Researcher: The target is the ChsH2 C-terminal OB-fold domain-containing protein from Myxococcia.

Target sequence: MSSRANDENGDEANEPVTLLRTPISLDYDYSAGQSASLFLRAIAEGKLLGQRCPVDGRVYFPSRGACPQHGVTFGDEVVELPDKGTIVTFSIVRVPAESIPLELPYVTVNVLLDGADTILMHVLDAKLEDVHMGMRVQAVWKPKAEWTTSTGNIIYFQPIDEPDADYDSYKEHI

Starting minibinder: HDDRDPDGRSPFPVDMEFYRPDPETGEPLPARVEAVFYAPERSDEAFFLALGLAQQLAAELLRRR

Predicted structure:
Amino acid sequence: MSSRANDENGDEANEPVTLLRTPISLDYDYSAGQSASLFLRAIAEGKLLGQRCPVDGRVYFPSRGACPQHGVTFGDEVVELPDKGTIVTFSIVRVPAESIPLELPYVTVNVLLDGADTILMHVLDAKLEDVHMGMRVQAVWKPKAEWTTSTGNIIYFQPIDEPDADYDSYKEHI
Amino acid sequence: HDDRDPDGRSPFPVDMEFYRPDPETGEPLPARVEAVFYAPERSDEAFFLALGLAQQLAAELLRRR
């Protein structure tokens, strides 16, 4: 039984979702750009390279240059990842973006690539009613001639004909 | 250029409904964020950054409930 408190109380303490306008300004740091340079150079070649934390062995993708959990610089170990993964969370987005070739509303997803221990945000080419957590997906790439240093080399992910991943296999990455 | 932005920054409105599983029931738990982000210029990188931040805000709303 829903209380319907989220739509009729008028009390802001019970508002289910809303956020006022927030000016958020972010500048990219060139130190982060060096870490992104490894990832971006690899993706320009159609490769998805993660980096393994030397302390706990977690594979970070995209690469961040240092393990955020332990504060250590990643060493030389890179892990080449497949372009298949599991949707661990998703969002319905109702604002357009020029480079997204999908109709509104469209779905963004957090994809846990096979072999990675962090998620990649991207878009999913699927109907809203077909989307669920645990779906198996694979990247759809632009033609190689169009590849640049950009995650946009992947146009979107698409569902693939594989059974859903077990929740236990991805729950710690939510 | 938006005249209401004195710093010359481009607005990125975001309307997102984020879903993650309820750890006990497995049912999708929604949270909705309506926000405006500002960046020096419109780019796909800035837009995806704004989506990621909106998602983090939505996840925080779910934790506070």

Modeller: All the structures here, and every judgement that binding rises, falls or holds, are computed rather than measured.

Researcher: Would you expect the binder swaps P21E and L51I to loosen its hold on the target?

Modeller: Yes, the predicted hold loosens, so the starting design remains the baseline. P21, on the binder's first strand, rests against the target's M133, Y167 and I174, and glutamate loses I174. In the binder's helix, I51 keeps leucine's contacts with target V93 and M121, though nearby F47 loses target V95. A charge may suit the largely nonpolar patch at 21 poorly, but either swap could be responsible.

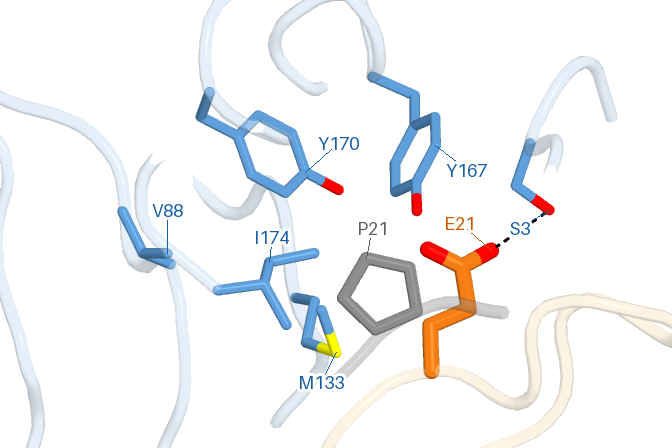
P21E near target M133, Y167 and I174, with the old side chain gray, the new one orange and target residues blue. Throughout, dashed lines are the polar contacts of just the one model drawn; the text counts only contacts that most of the models share.

Researcher: Would one anticipate weaker binding with R32L and E34F?

Modeller: Yes, much weaker binding is anticipated. Both sit on the binder's second strand, where R32 lies near the like-charged target R94 and E34 grazes target L19 and L20. Nonpolar replacements might seem to suit those surroundings, but the variant has no reliable modelled placement, so there are no new contacts to explain the drop.

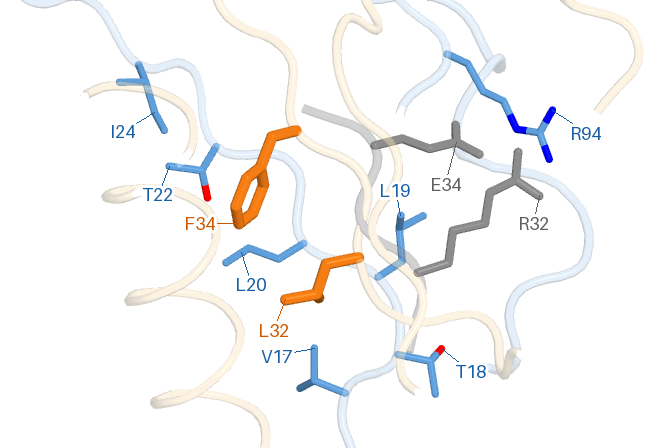
R32L and E34F beside target L19, L20 and R94.

Researcher: Rate R32P, D44P and L49E: helps, hurts or neutral?

Modeller: The set is predicted to hurt. P32 only brushes target V17. In the helix, P44 gives up aspartate's hydrogen bond to target S99, and E49 trades packing on target Y28 for a salt bridge with target R64. Proline lacks a backbone NH and can disturb strands and helices, which may add to the cost.

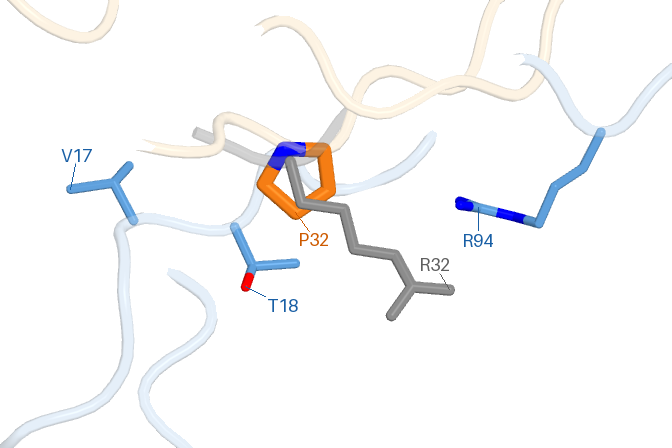
R32P near target V17, T18 and R94.

Researcher: Does the variant with F37H and Y38F lose affinity?

Modeller: Yes, it loses a great deal of predicted affinity. On the second strand, F37 packs against target I24 while Y38 pairs with that residue's backbone. After the swaps, both contacts move to target L26. Histidine is more polar than phenylalanine and may suit these aliphatic neighbours less, but the shift alone doesn't explain so large a loss.

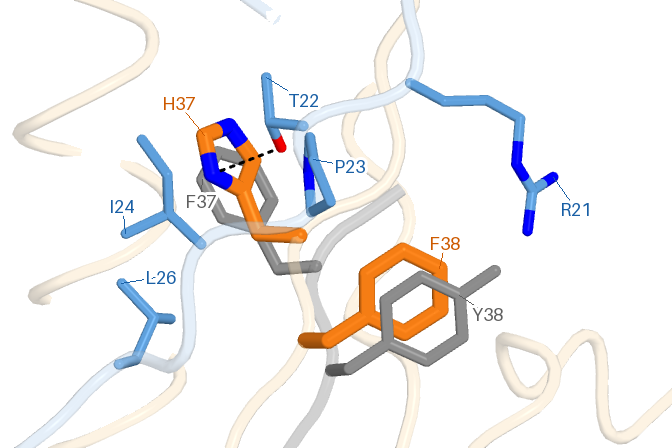
F37H and Y38F alongside target I24 and L26.

Researcher: Would you expect E34K, L51N and Q55F to loosen the hold?

Modeller: Yes, sharply, with no dependable complex predicted. E34K reverses a charge at a marginal contact. L51N puts a polar amide where leucine meets target V93 and M121, and Q55F removes the helix side chain that hydrogen-bonds to target N110. Both helix swaps look chemically mismatched, though the three effects can't be separated.

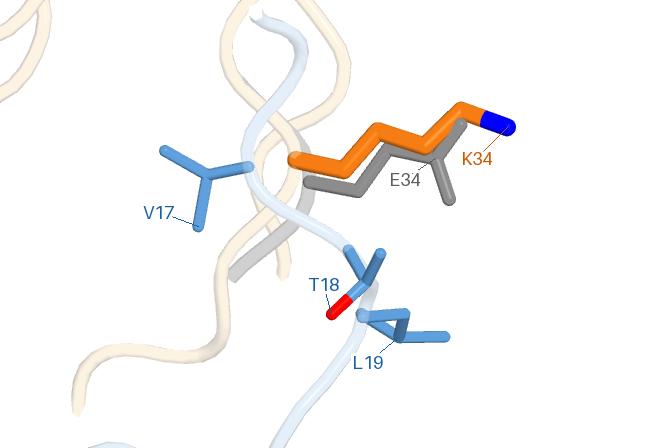
E34K near target V17, T18 and L19.

Researcher: Would one anticipate L49H, Q55V and R65Y binding less well than the baseline?

Modeller: Yes, far less well in the prediction. H49 loses leucine's packing against target Y28. V55, short and nonpolar, merely skims target S91 and N110, without glutamine's hydrogen bond or its contact with target M121. Position 65, the binder's tail, makes no lasting contact either way, so the two helix swaps are the likelier causes.

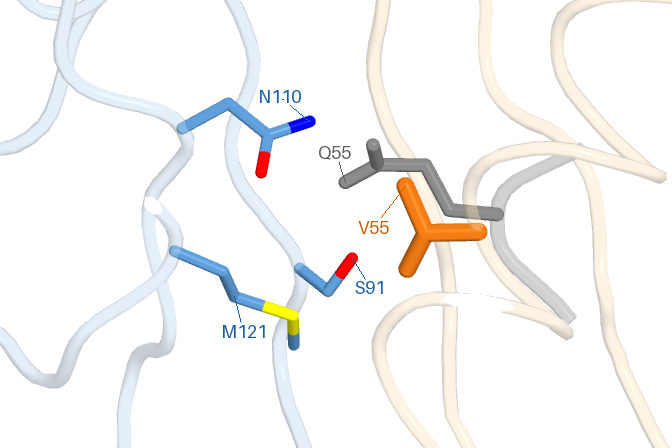
Q55V facing target S91, N110 and M121.

Researcher: How would you rate M16R, F18W and F48I?

Modeller: They hurt the predicted binding badly. In the baseline, first-strand M16 and F18 lie against target S91 and T89, and helix residue F48 meets target I100 and V123. Added charge, a bulkier ring or a smaller helix side chain could each spoil that fit, but the variant's placement is too uncertain to tell.

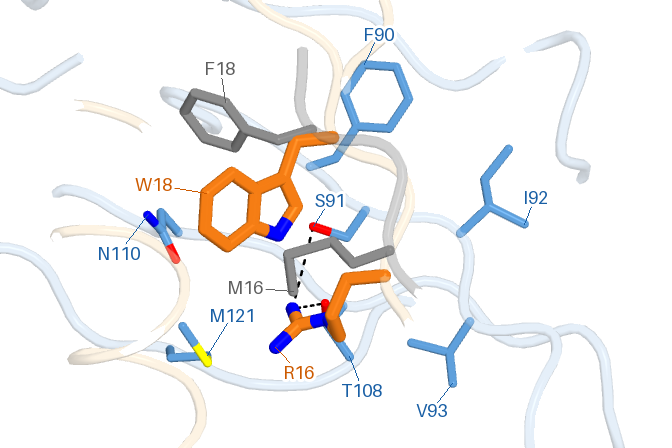
M16R and F18W by target S91, V93 and N110.

Researcher: Is affinity lost with D15E and E34D?

Modeller: Yes, predicted affinity falls. On the first strand, E15 keeps aspartate's backbone pairing and packing with target R94. D34 gains a backbone hydrogen bond to target L20, while binder R20 loses target I174. Both swaps preserve charge and alter only length, and the contacts don't clearly account for the decline.

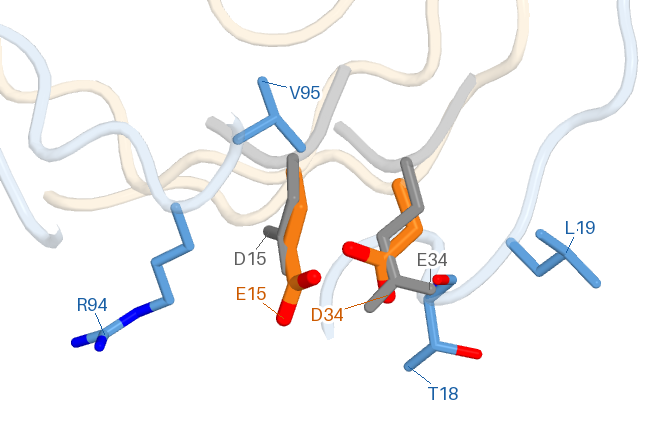
D15E and E34D near target L19, R94 and V95.

Researcher: Would you expect E17G, Y19F and E34R to loosen the hold?

Modeller: Yes, the modelled hold is far looser, and no trustworthy arrangement emerges. Binder E17 and Y19 pair with the backbones of target I92 and F90, joining strand to strand. Glycine's flexibility could weaken that pairing. F19 also drops a hydroxyl and R34 reverses a charge, so no single swap can be blamed.

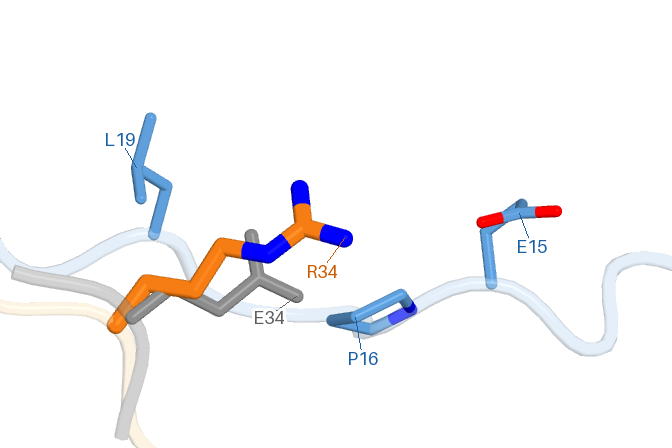
E34R near target E15, P16 and L19.

Researcher: Would one anticipate weaker binding from P30V and R42G?

Modeller: No, better binding is anticipated, and this becomes the baseline. Neither position holds a steady target contact before or after. Elsewhere, binder E17 gains a salt bridge with target R94, D22 a hydrogen bond involving backbone with target Y167, and M16 packing on target V93. The effect may be indirect: valine suits a strand such as the one at 30, and glycine may ease the loop at 42.

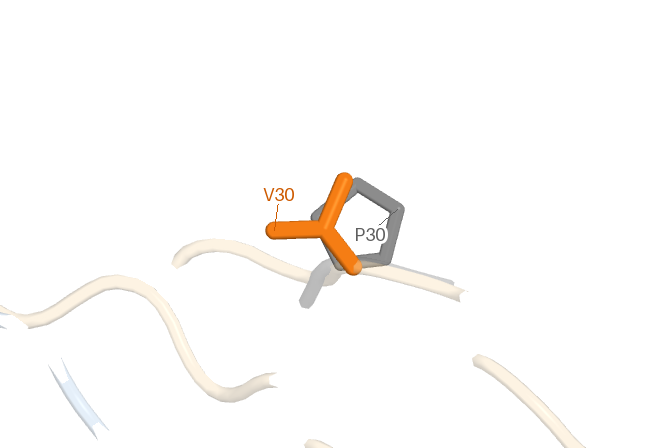
P30V, with no target residue close enough to be drawn.

Researcher: Rate F18Y and Q55E.

Modeller: They help in the prediction, and both carry forward. Y18 packs on target T89 as phenylalanine did, and E55 keeps the hydrogen bonds to target S91 and N110 that Q55 makes in the baseline. A tyrosine hydroxyl and a carboxylate may suit this polar stretch of the target's strands, but such similar contacts don't reveal which swap matters.

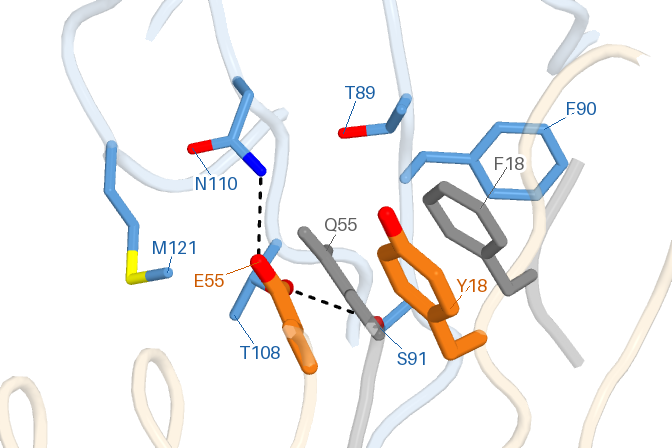
F18Y and Q55E against target T89, S91 and N110.

Researcher: Does the R32D and G52Q variant lose affinity?

Modeller: No, predicted affinity is about the same, so the baseline stays. D32 removes the like-charge pairing with target R94, keeps a backbone bond to target T18 and packs on target P16. In the helix, Q52 settles against target M121, which glycine hardly reaches. Both look sensible, yet together they bring no clear gain.

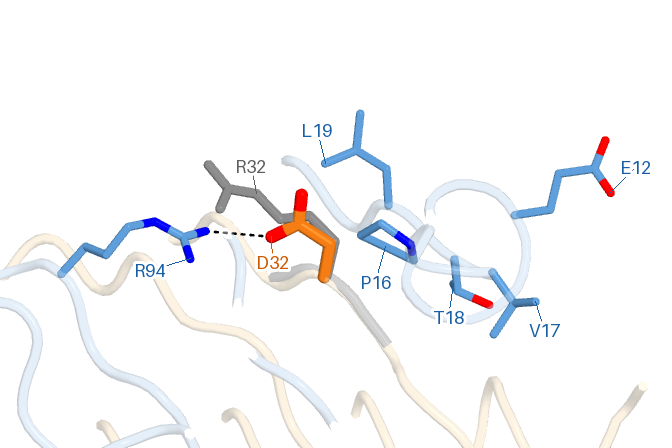
R32D near target P16, T18 and R94.

Researcher: Would you expect E17R and Y19E to loosen the hold?

Modeller: Yes, a much looser hold is predicted. The backbone bonds to target I92 and F90 survive. However, R17 forfeits the salt bridge to target R94, and E19 still touches target F90 but loses tyrosine's packing on target I92. This suggests that strand pairing also needs suitable side chains, such as an acid facing the arginine and a ring over the nonpolar pair.

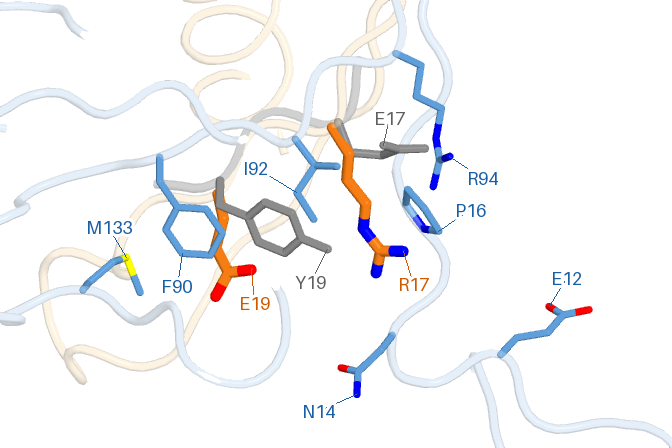
E17R and Y19E beside target F90, I92 and R94.

Researcher: Would one anticipate poorer binding with E45A and A46T?

Modeller: No, comparable binding is anticipated, and neither swap is kept. Helix position 45 has no stable target contact as either residue. T46 hydrogen-bonds to target Y28, which alanine only brushes. That bond may do little more than replace one with water.

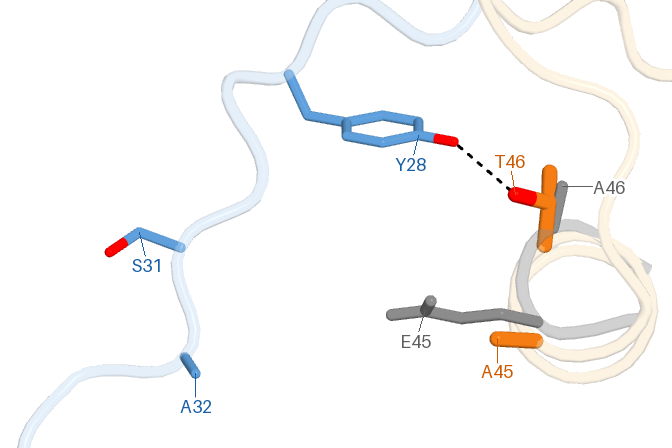
E45A and A46T near target Y28, S31 and A32.

Researcher: Do F12I, R32D and G52Q help, hurt or make no difference?

Modeller: They are predicted to help, and all three enter the baseline. D32 again avoids the like charge of target R94 and packs on target P16, now pairing with target V17's backbone instead of T18's. Q52 again meets target M121. Those two swaps were neutral on this same baseline, so F12I appears to make the difference, at least in their company. Position 12, on the first strand, has no steady target contact either way, so isoleucine may act through the binder's own fold.

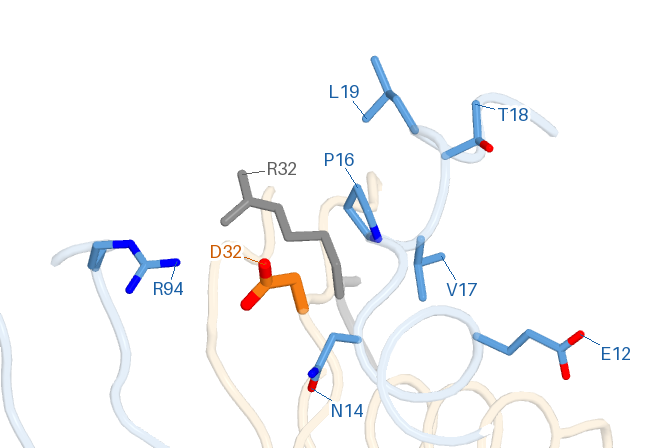
R32D near target P16, V17 and R94.

Researcher: Is affinity lost with E27R, A31V and E55R?

Modeller: Yes, predicted affinity is lost. Second-strand positions 27 and 31 make no sustained target contact before or after. E55 hydrogen-bonds to target N110, while R55 also bonds to target S91 and T108 and packs on T108 and M121. Those extra contacts don't explain a decline. The cost could lie in confining a long, charged side chain, or in the other two swaps.

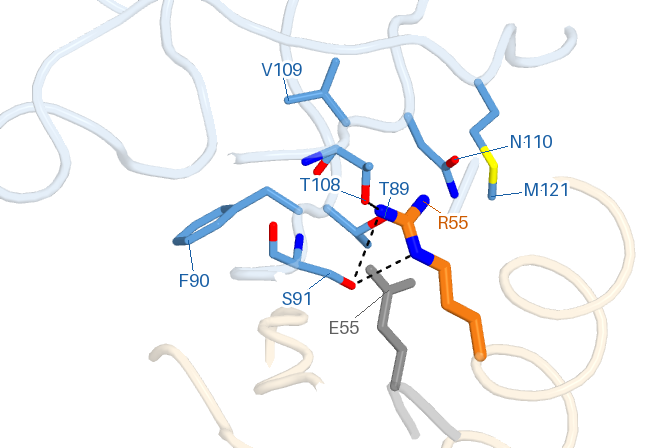
E55R among target S91, T108, N110 and M121.

Researcher: Would you expect D3E and D32R to loosen the hold?

Modeller: No, the predicted hold is essentially unchanged, and the baseline stands. Position 3, in a loop, stays out of regular contact. R32 trades aspartate's contacts with target P16 and V17 for packing on target L19, and again sits near target R94. That like charge seems to cost little.

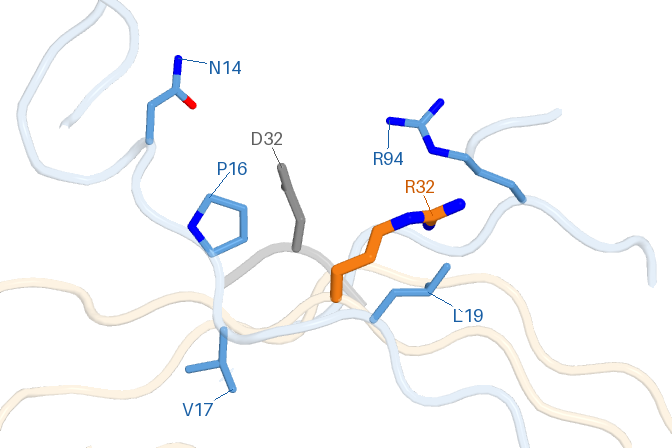
D32R near target P16, V17, L19 and R94.

Researcher: Which design comes out best overall?

Modeller: The one carrying F12I, F18Y, P30V, R32D, R42G, G52Q and Q55E. It is predicted to bind far better than the start, with a confidently modelled interface.

Its sequence is: HDDRDPDGRSPIPVDMEYYRPDPETGEPLVADVEAVFYAPEGSDEAFFLALQLAEQLAAELLRRR

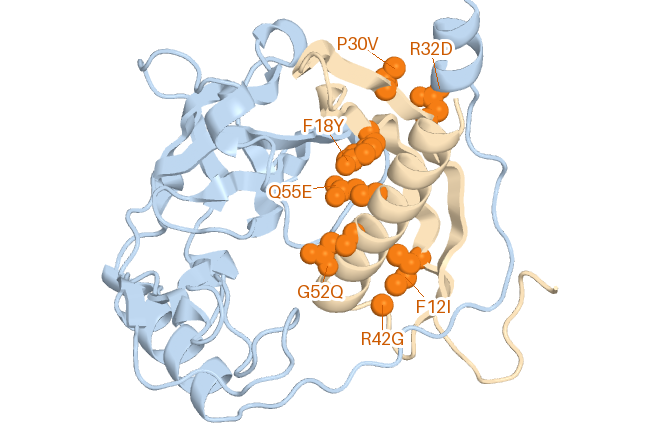
The whole final complex, with the target pale blue, the binder pale orange and side chains that differ from the start as orange spheres.

Researcher: What does this target want from a binder?

Modeller: The predictions favor a binder strand paired with the backbone of target F90, I92 and R94. Along it, they favor acids at binder 15 and 17 beside target R94, methionine at 16, aromatic rings at 18 and 19, and proline at 21 against target M133, Y167 and I174. On the second strand, they favor keeping F37 and Y38 along target P23 to L26.

In the helix, they favor nonpolar side chains: F47 on target V95 and A97, F48 and L51 on target M121, and L49 and L53 by target L26. Hydrogen-bonding groups fit at binder 44 and 55, facing target S99 and N110. Binder 32 tolerates either charge, and positions off the interface, such as 12, can matter too.

The predictions argue against sets of swaps that put polar or charged groups on the nonpolar contacts, remove the acid at 17, or make 55 nonpolar, and extra contacts alone are no sign of improvement. Since the swaps came in groups, these preferences for single positions remain inferences.